Scientist: The surface this minibinder covers is a patch of strands and flanking loops, with nonpolar side chains bordered by glutamates and arginines. It belongs to a MOSC domain-containing protein from Micrococcales.

The target sequence is: MTMTVQALHTFPERGQDGREHERAEVTAEGLVGDRPKRAAVSVVGHDAPATRANLVLDVPTAQVESLAGRLVRVGGVLLAVEATGNACPGLYAAVGEPGTLAVGDAVEVVEEEA

The starting binder is: DEMERLLKEFEELIEKIGEYSPRYKEAVERILENLKNQDYSPGSKRVLIKAVRRLYRRLKRKAAQ

Colleague: All the structures and binding effects we discuss are computed, and none is measured.

Scientist: The binder's loop residue Tyr40 rests on target Ala28 and hydrogen-bonds to the Val95 backbone. With tyrosine 40 to valine, would the binder hold on more firmly?

Colleague: No, far less firmly, the prediction says. Val40 only grazes Ala28 and loses that bond, while binder Ser41 and Ser44 lose hydrogen bonds to target Glu29. Valine probably lacks both the reach and the hydroxyl needed here.

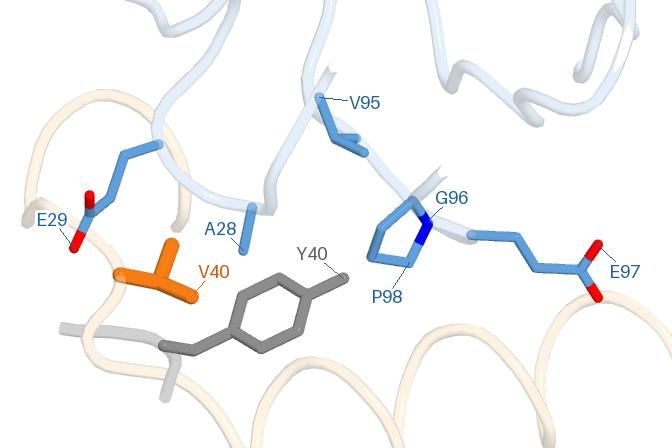
Tyrosine 40 to valine, with the old side chain gray, the new one orange, and target residues including Ala28 and Val95 blue. Throughout, dashed lines are the polar contacts of just the one model drawn; some don't hold up in repeat predictions, and the text doesn't count them.

Scientist: Binder Ile31, in helix 2, lies against target Leu78 and Gly96, and the binder's Asp39 brushes Ala28 and Glu29. If we introduce isoleucine 31 to threonine, aspartate 39 to serine and tyrosine 40 to valine, should we expect improvement?

Colleague: No, expect a steep decline. Thr31 hydrogen-bonds to the Gly96 backbone but leaves Leu78, Ser39 stays peripheral, and the binder shifts. Losing the tyrosine may be explanation enough.

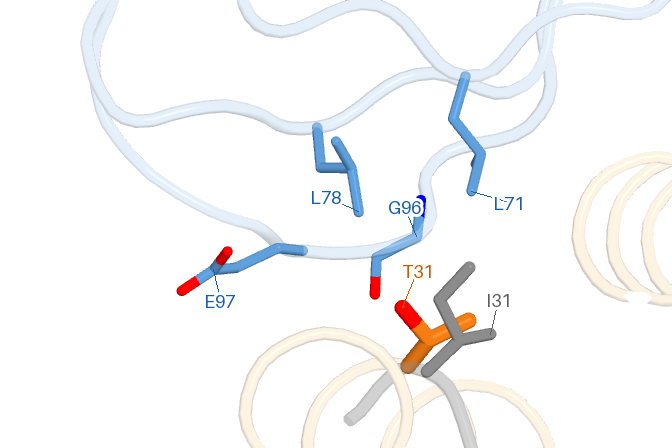
Isoleucine 31 to threonine, near target Leu78 and Gly96.

Scientist: Binder Asn34, also in helix 2, hydrogen-bonds to the target's Gly96 backbone. Would asparagine 34 to isoleucine hurt the grip?

Colleague: Yes, it is predicted to weaken binding. Ile34 only skims target Gly96, Glu97 and Pro98. Its side chain cannot hydrogen-bond, which likely explains the cost.

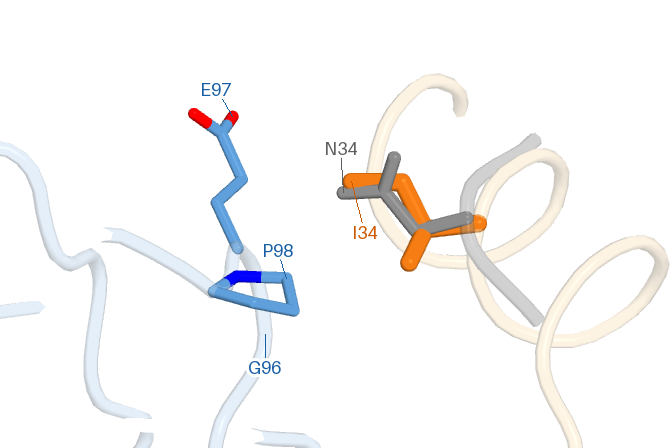
Asparagine 34 to isoleucine, beside target Gly96, Glu97 and Pro98.

Scientist: In helix 3, binder Val47 hardly reaches target Ala94. Would valine 47 to isoleucine hurt how the binder sticks?

Colleague: No, it is predicted to help. Ile47 settles against target Ala80, Glu82 and Ala94, so the extra carbon probably fills space over the strands. This mutant becomes the best design so far.

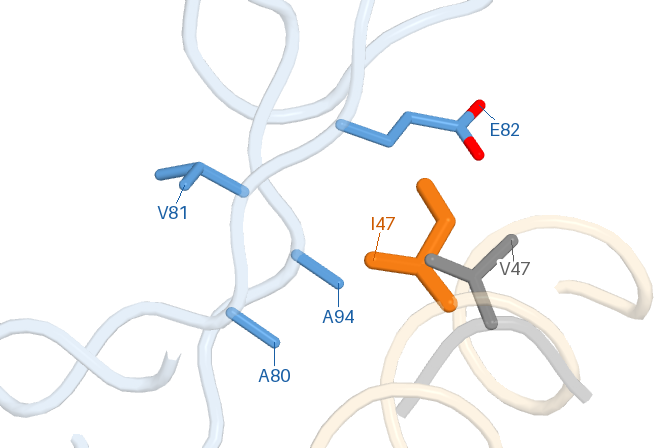
Valine 47 to isoleucine near target Ala80, Glu82 and Ala94, with the old binder laid onto the new pose.

Scientist: Binder Leu48 now touches target Ala80 and Ala94, and binder Ala51 touches Leu71 and Ala80. Were this design to carry tyrosine 40 to phenylalanine, leucine 48 to methionine and alanine 51 to leucine, how would it fare?

Colleague: Likely worse, with a shifted pose. Phe40 meets target Ala28 and Pro98 but cannot bond to Val95. Met48 adds contact with Val95, and Leu51 trades Leu71 for Glu82. The missing hydroxyl or the added bulk could be responsible.

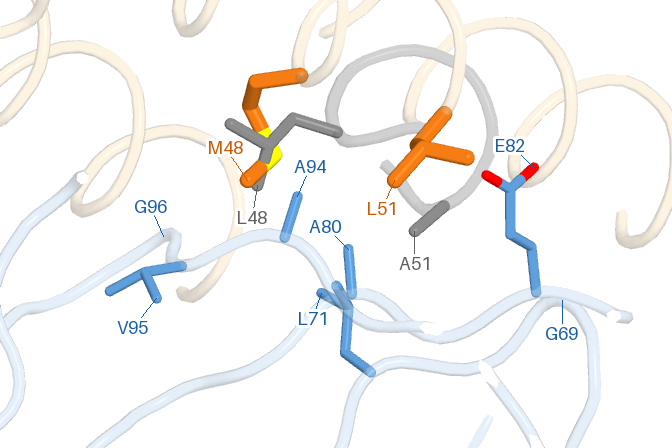
Leucine 48 to methionine and alanine 51 to leucine, near target Ala80, Glu82 and Ala94.

Scientist: Binder Val52 just brushes target Leu71. With tyrosine 40 to phenylalanine and valine 52 to glutamate, would the binder hold more firmly?

Colleague: No, the predicted hold is far weaker. No reliable bound arrangement emerges, so contacts cannot explain it. Perhaps a charge near nonpolar Leu71 compounds the loss of the hydroxyl.

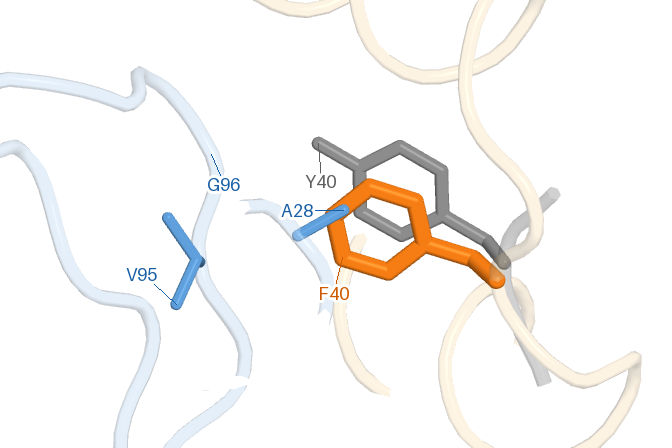
Tyrosine 40 to phenylalanine near target Ala28, Val95 and Gly96, with the mutant laid onto the earlier design's pose.

Scientist: Binder Arg58, in helix 3, forms a salt bridge with target Glu111 but sits near the like-charged Arg70. Should we expect improvement from tyrosine 40 to valine with arginine 58 to histidine?

Colleague: No, expect a decline. His58 touches Glu111 without the salt bridge, and Val40 again lacks the bond to target Val95. Both losses may contribute.

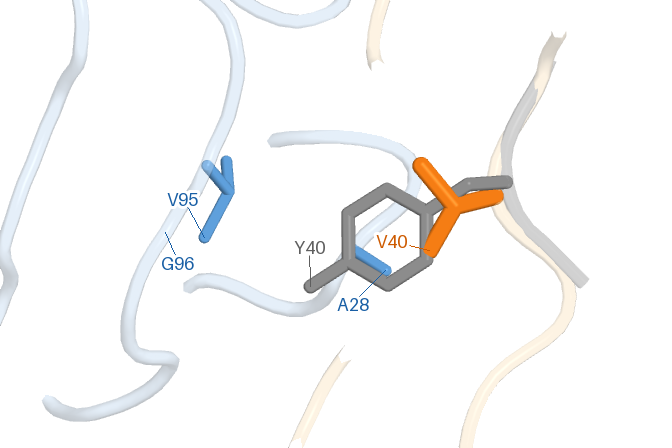
Tyrosine 40 to valine, beside target Ala28, Val95 and Gly96.

Scientist: Binder Ile31 still contacts target Leu78 and Gly96, and binder Ala51 contacts Leu71 and Ala80. Would isoleucine 31 to tyrosine with alanine 51 to valine hurt the grip?

Colleague: Yes, modelled binding weakens greatly. Tyr31 adds Leu71, and Val51 meets target Gly69 and Ala80, but the binder shifts. Its Ile47 leaves Ala80 and Glu82, and its Lys50 loses a salt bridge to Glu82. The larger side chains may unseat helix 3.

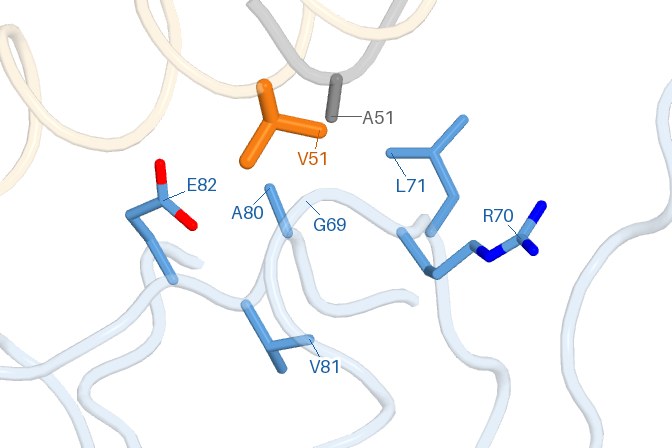
Alanine 51 to valine, near target Gly69, Leu71 and Ala80.

Scientist: Binder Ala27, in helix 2, has no lasting contact, and Leu55, in helix 3, grazes target Leu71 and Glu111. Would alanine 27 to leucine with leucine 55 to glutamate hurt how it sticks?

Colleague: No, it is predicted to help a great deal. Leu27 reaches target Leu78 and Val110, while Glu55 lies against Leu71 and forms a salt bridge with Arg70. Binder Arg58 and Lys62 also gain bridges to target Glu112. Nonpolar packing and charge pairing may both help, though their shares cannot be separated. Both changes join Ile47 in the best design so far.

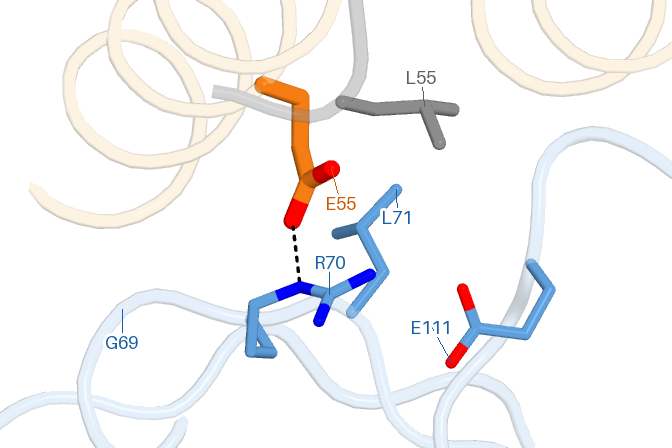
Leucine 55 to glutamate, beside target Arg70 and Leu71.

Scientist: Binder Ser41, in the loop, brushes target Arg38, and binder Arg46 sits near that same positive charge. How would a mutant fare with serine 41 to tyrosine, arginine 46 to glutamate and, opposite target Arg70, glutamate 55 to isoleucine?

Colleague: Likely far worse than the best design so far. Tyr41 meets target Glu29 and Ala40, Glu46 finds no steady partner, and Ile55 keeps only Leu71. Losing the Arg70 bridge is a plausible cause, along with the lost bridge from binder Lys62 to target Glu112.

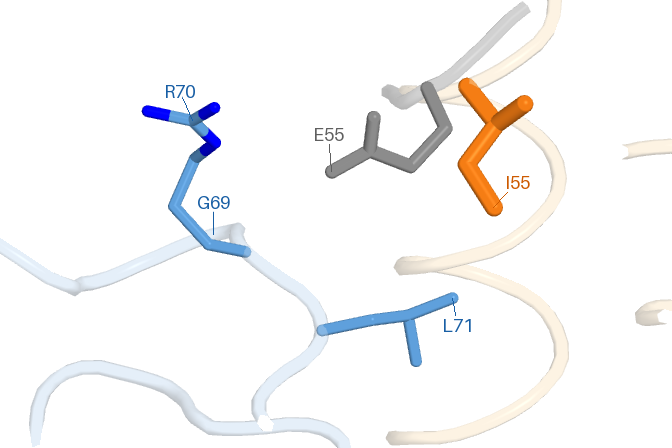
Glutamate 55 to isoleucine, near target Gly69, Arg70 and Leu71.

Scientist: Binder Arg23, in helix 2, hydrogen-bonds to the target's Glu111 backbone, while Gly43, in helix 3, has no stable contact. Would arginine 23 to lysine with glycine 43 to phenylalanine give a firmer hold?

Colleague: No, the computed hold is about as firm as before. Phe43 rests on target Arg38, Ala39 and Tyr92, while Lys23 loses steady contact. The effects may cancel, or both may be small. Neither change is kept from this mutant.

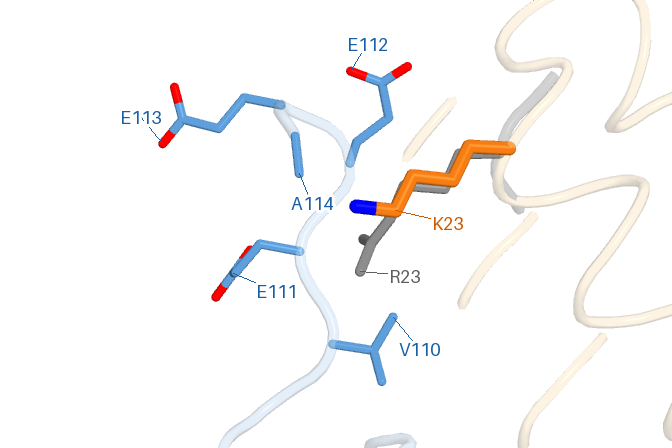
Arginine 23 to lysine, near target Glu111, Glu112 and Glu113.

Scientist: Binder Arg54 touches target Gly69, while binder Arg58 lies against Arg70 and bridges to Glu112. If we introduce arginine 54 to lysine and arginine 58 to lysine, should we expect improvement?

Colleague: No, expect a decline. Lys54 adds a hydrogen bond to the target's Ala68 backbone, but Lys58 loses the bridge and stays near positive Arg70. Arginine's reach may matter at 58, beyond its charge.

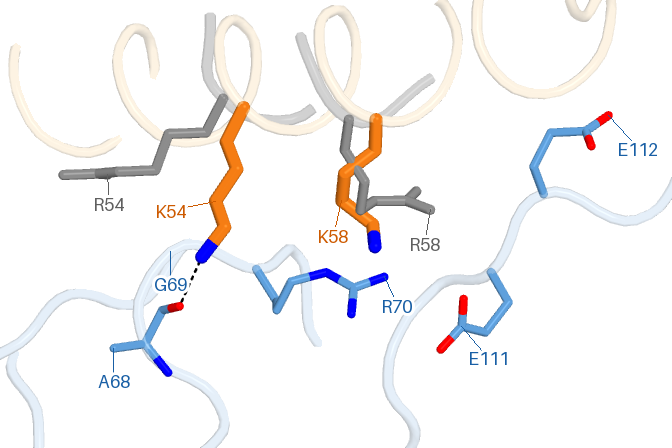
Arginines 54 and 58 to lysine, near target Ala68, Arg70 and Glu112.

Scientist: The binder's loop residue Gln38 skims target Ala28 and Pro98. Would glutamine 38 to methionine with arginine 23 to lysine hurt the grip?

Colleague: No, binding is expected to hold steady. Met38 sits more fully on both residues, and Lys23 keeps the bond to target Glu111 and touches Glu112. The added contacts bring no evident benefit, so the design stays as it is.

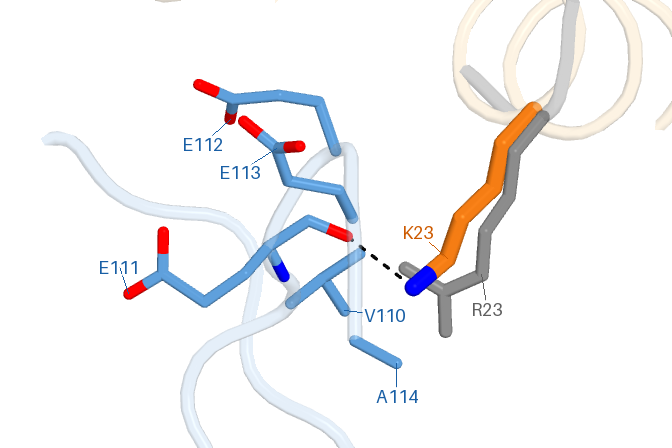
Arginine 23 to lysine, beside target Glu111 and Glu112.

Scientist: Would arginine 23 to lysine alone hurt how it sticks?

Colleague: No, the prediction shows no real effect. Lys23 makes the same bond to the target's Glu111 backbone, suggesting that either residue serves. Arg23 stays.

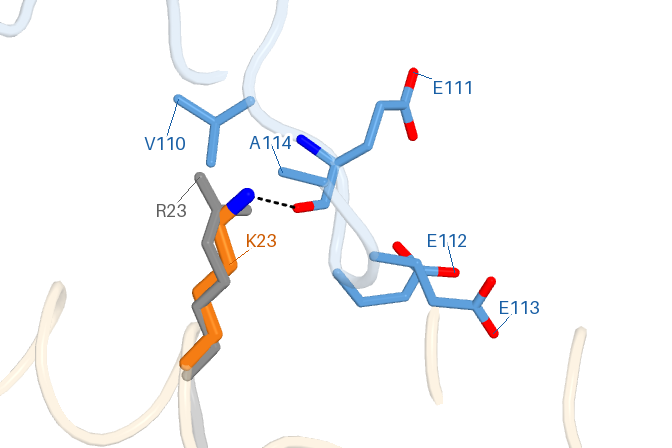
Arginine 23 to lysine, alongside target Val110 through Ala114.

Scientist: Binder Ala51 now grazes target Gly69, Leu71 and Ala80, with binder Arg54 on Gly69 and Glu55 paired with Arg70. Were it to carry alanine 51 to isoleucine, arginine 54 to asparagine and glutamate 55 to glutamine, how would it fare?

Colleague: Likely worse than the best design so far. Ile51 presses against all those target residues, but Asn54 and Gln55 make only glancing contact. Neutral glutamine cannot form the Arg70 salt bridge, which may explain the decline, although that change is not isolated.

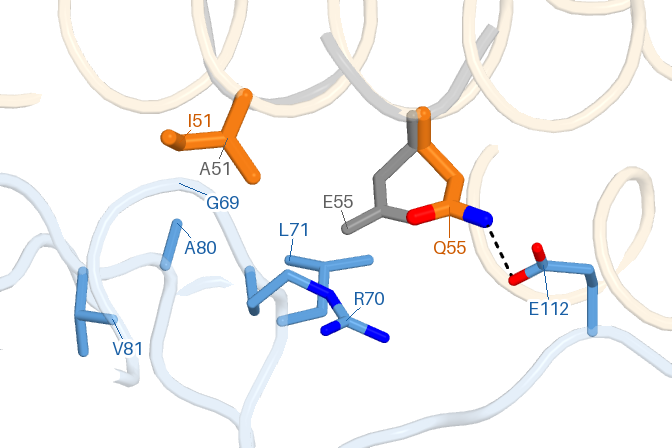
Alanine 51 to isoleucine and glutamate 55 to glutamine, near target Arg70, Leu71 and Ala80.

Scientist: Binder Tyr24, in helix 2, lies along target Val110, Glu111 and Glu112 and hydrogen-bonds to the Val110 backbone. Binder Lys50 bridges to target Glu82, and Gly43 still lacks a partner. Would tyrosine 24 to methionine, glycine 43 to phenylalanine and lysine 50 to arginine give a firmer hold?

Colleague: Yes, the predicted hold is firmer, and all three are kept. Met24 retains only the packing against Val110, Phe43 covers target Arg38, Ala39 and Tyr92, and Arg50 preserves the bridge. The phenylalanine may help, but it brings no gain when paired with Lys23, so no single change earns the credit.

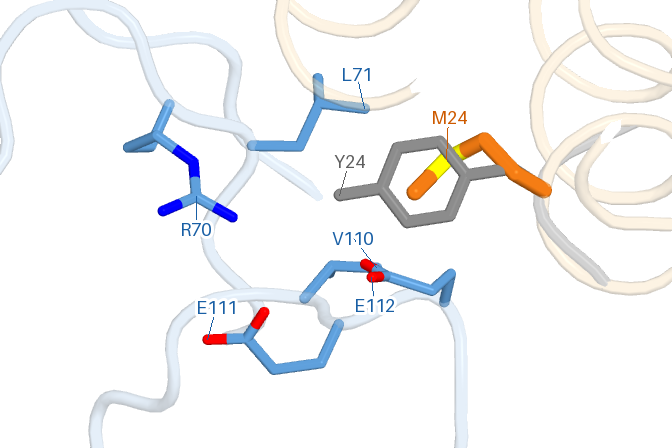
Tyrosine 24 to methionine, near target Val110, Glu111 and Glu112.

Scientist: Which design is best overall?

Colleague: That one, carrying Met24, Leu27, Phe43, Ile47, Arg50 and Glu55. It is predicted to bind far better than the start, with a confidently modelled interface.

Its sequence is: DEMERLLKEFEELIEKIGEYSPRMKELVERILENLKNQDYSPFSKRILIRAVRREYRRLKRKAAQ

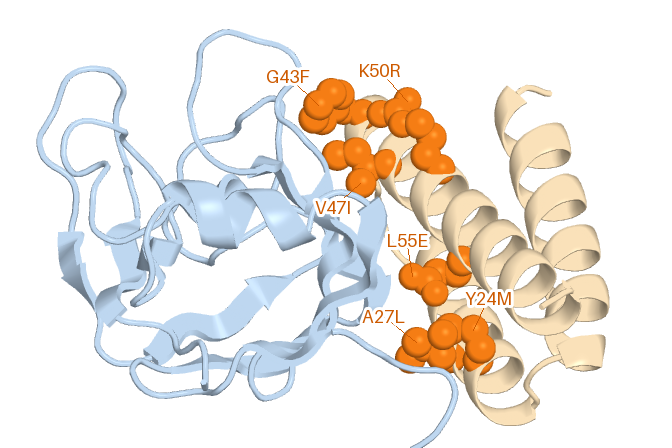
The final complex, with the target pale blue, the binder pale orange and side chains that differ from the start as orange spheres.

Scientist: So what does this target want from a binder?

Colleague: The predictions favor nonpolar side chains that fit without displacing the helices: binder Leu27 and Ile31 around target Leu78, and Ile47 and Leu48 over target Ala94. They also favor hydrogen bonds to exposed target backbone, from binder Tyr40 to Val95 and from Asn34 to Gly96. Around these sit complementary charges, with binder Glu55 facing target Arg70, Arg50 facing Glu82, and Arg58 and Lys62 facing Glu112. Binder position 23 accepts lysine or arginine, and 43 accommodates an aromatic ring.

They argue against stripping the hydrogen-bonding groups from binder positions 34 and 40. On evidence from combined changes only, they also disfavor neutralizing Glu55, shortening Arg58, enlarging Ala51 or putting an acid at 52.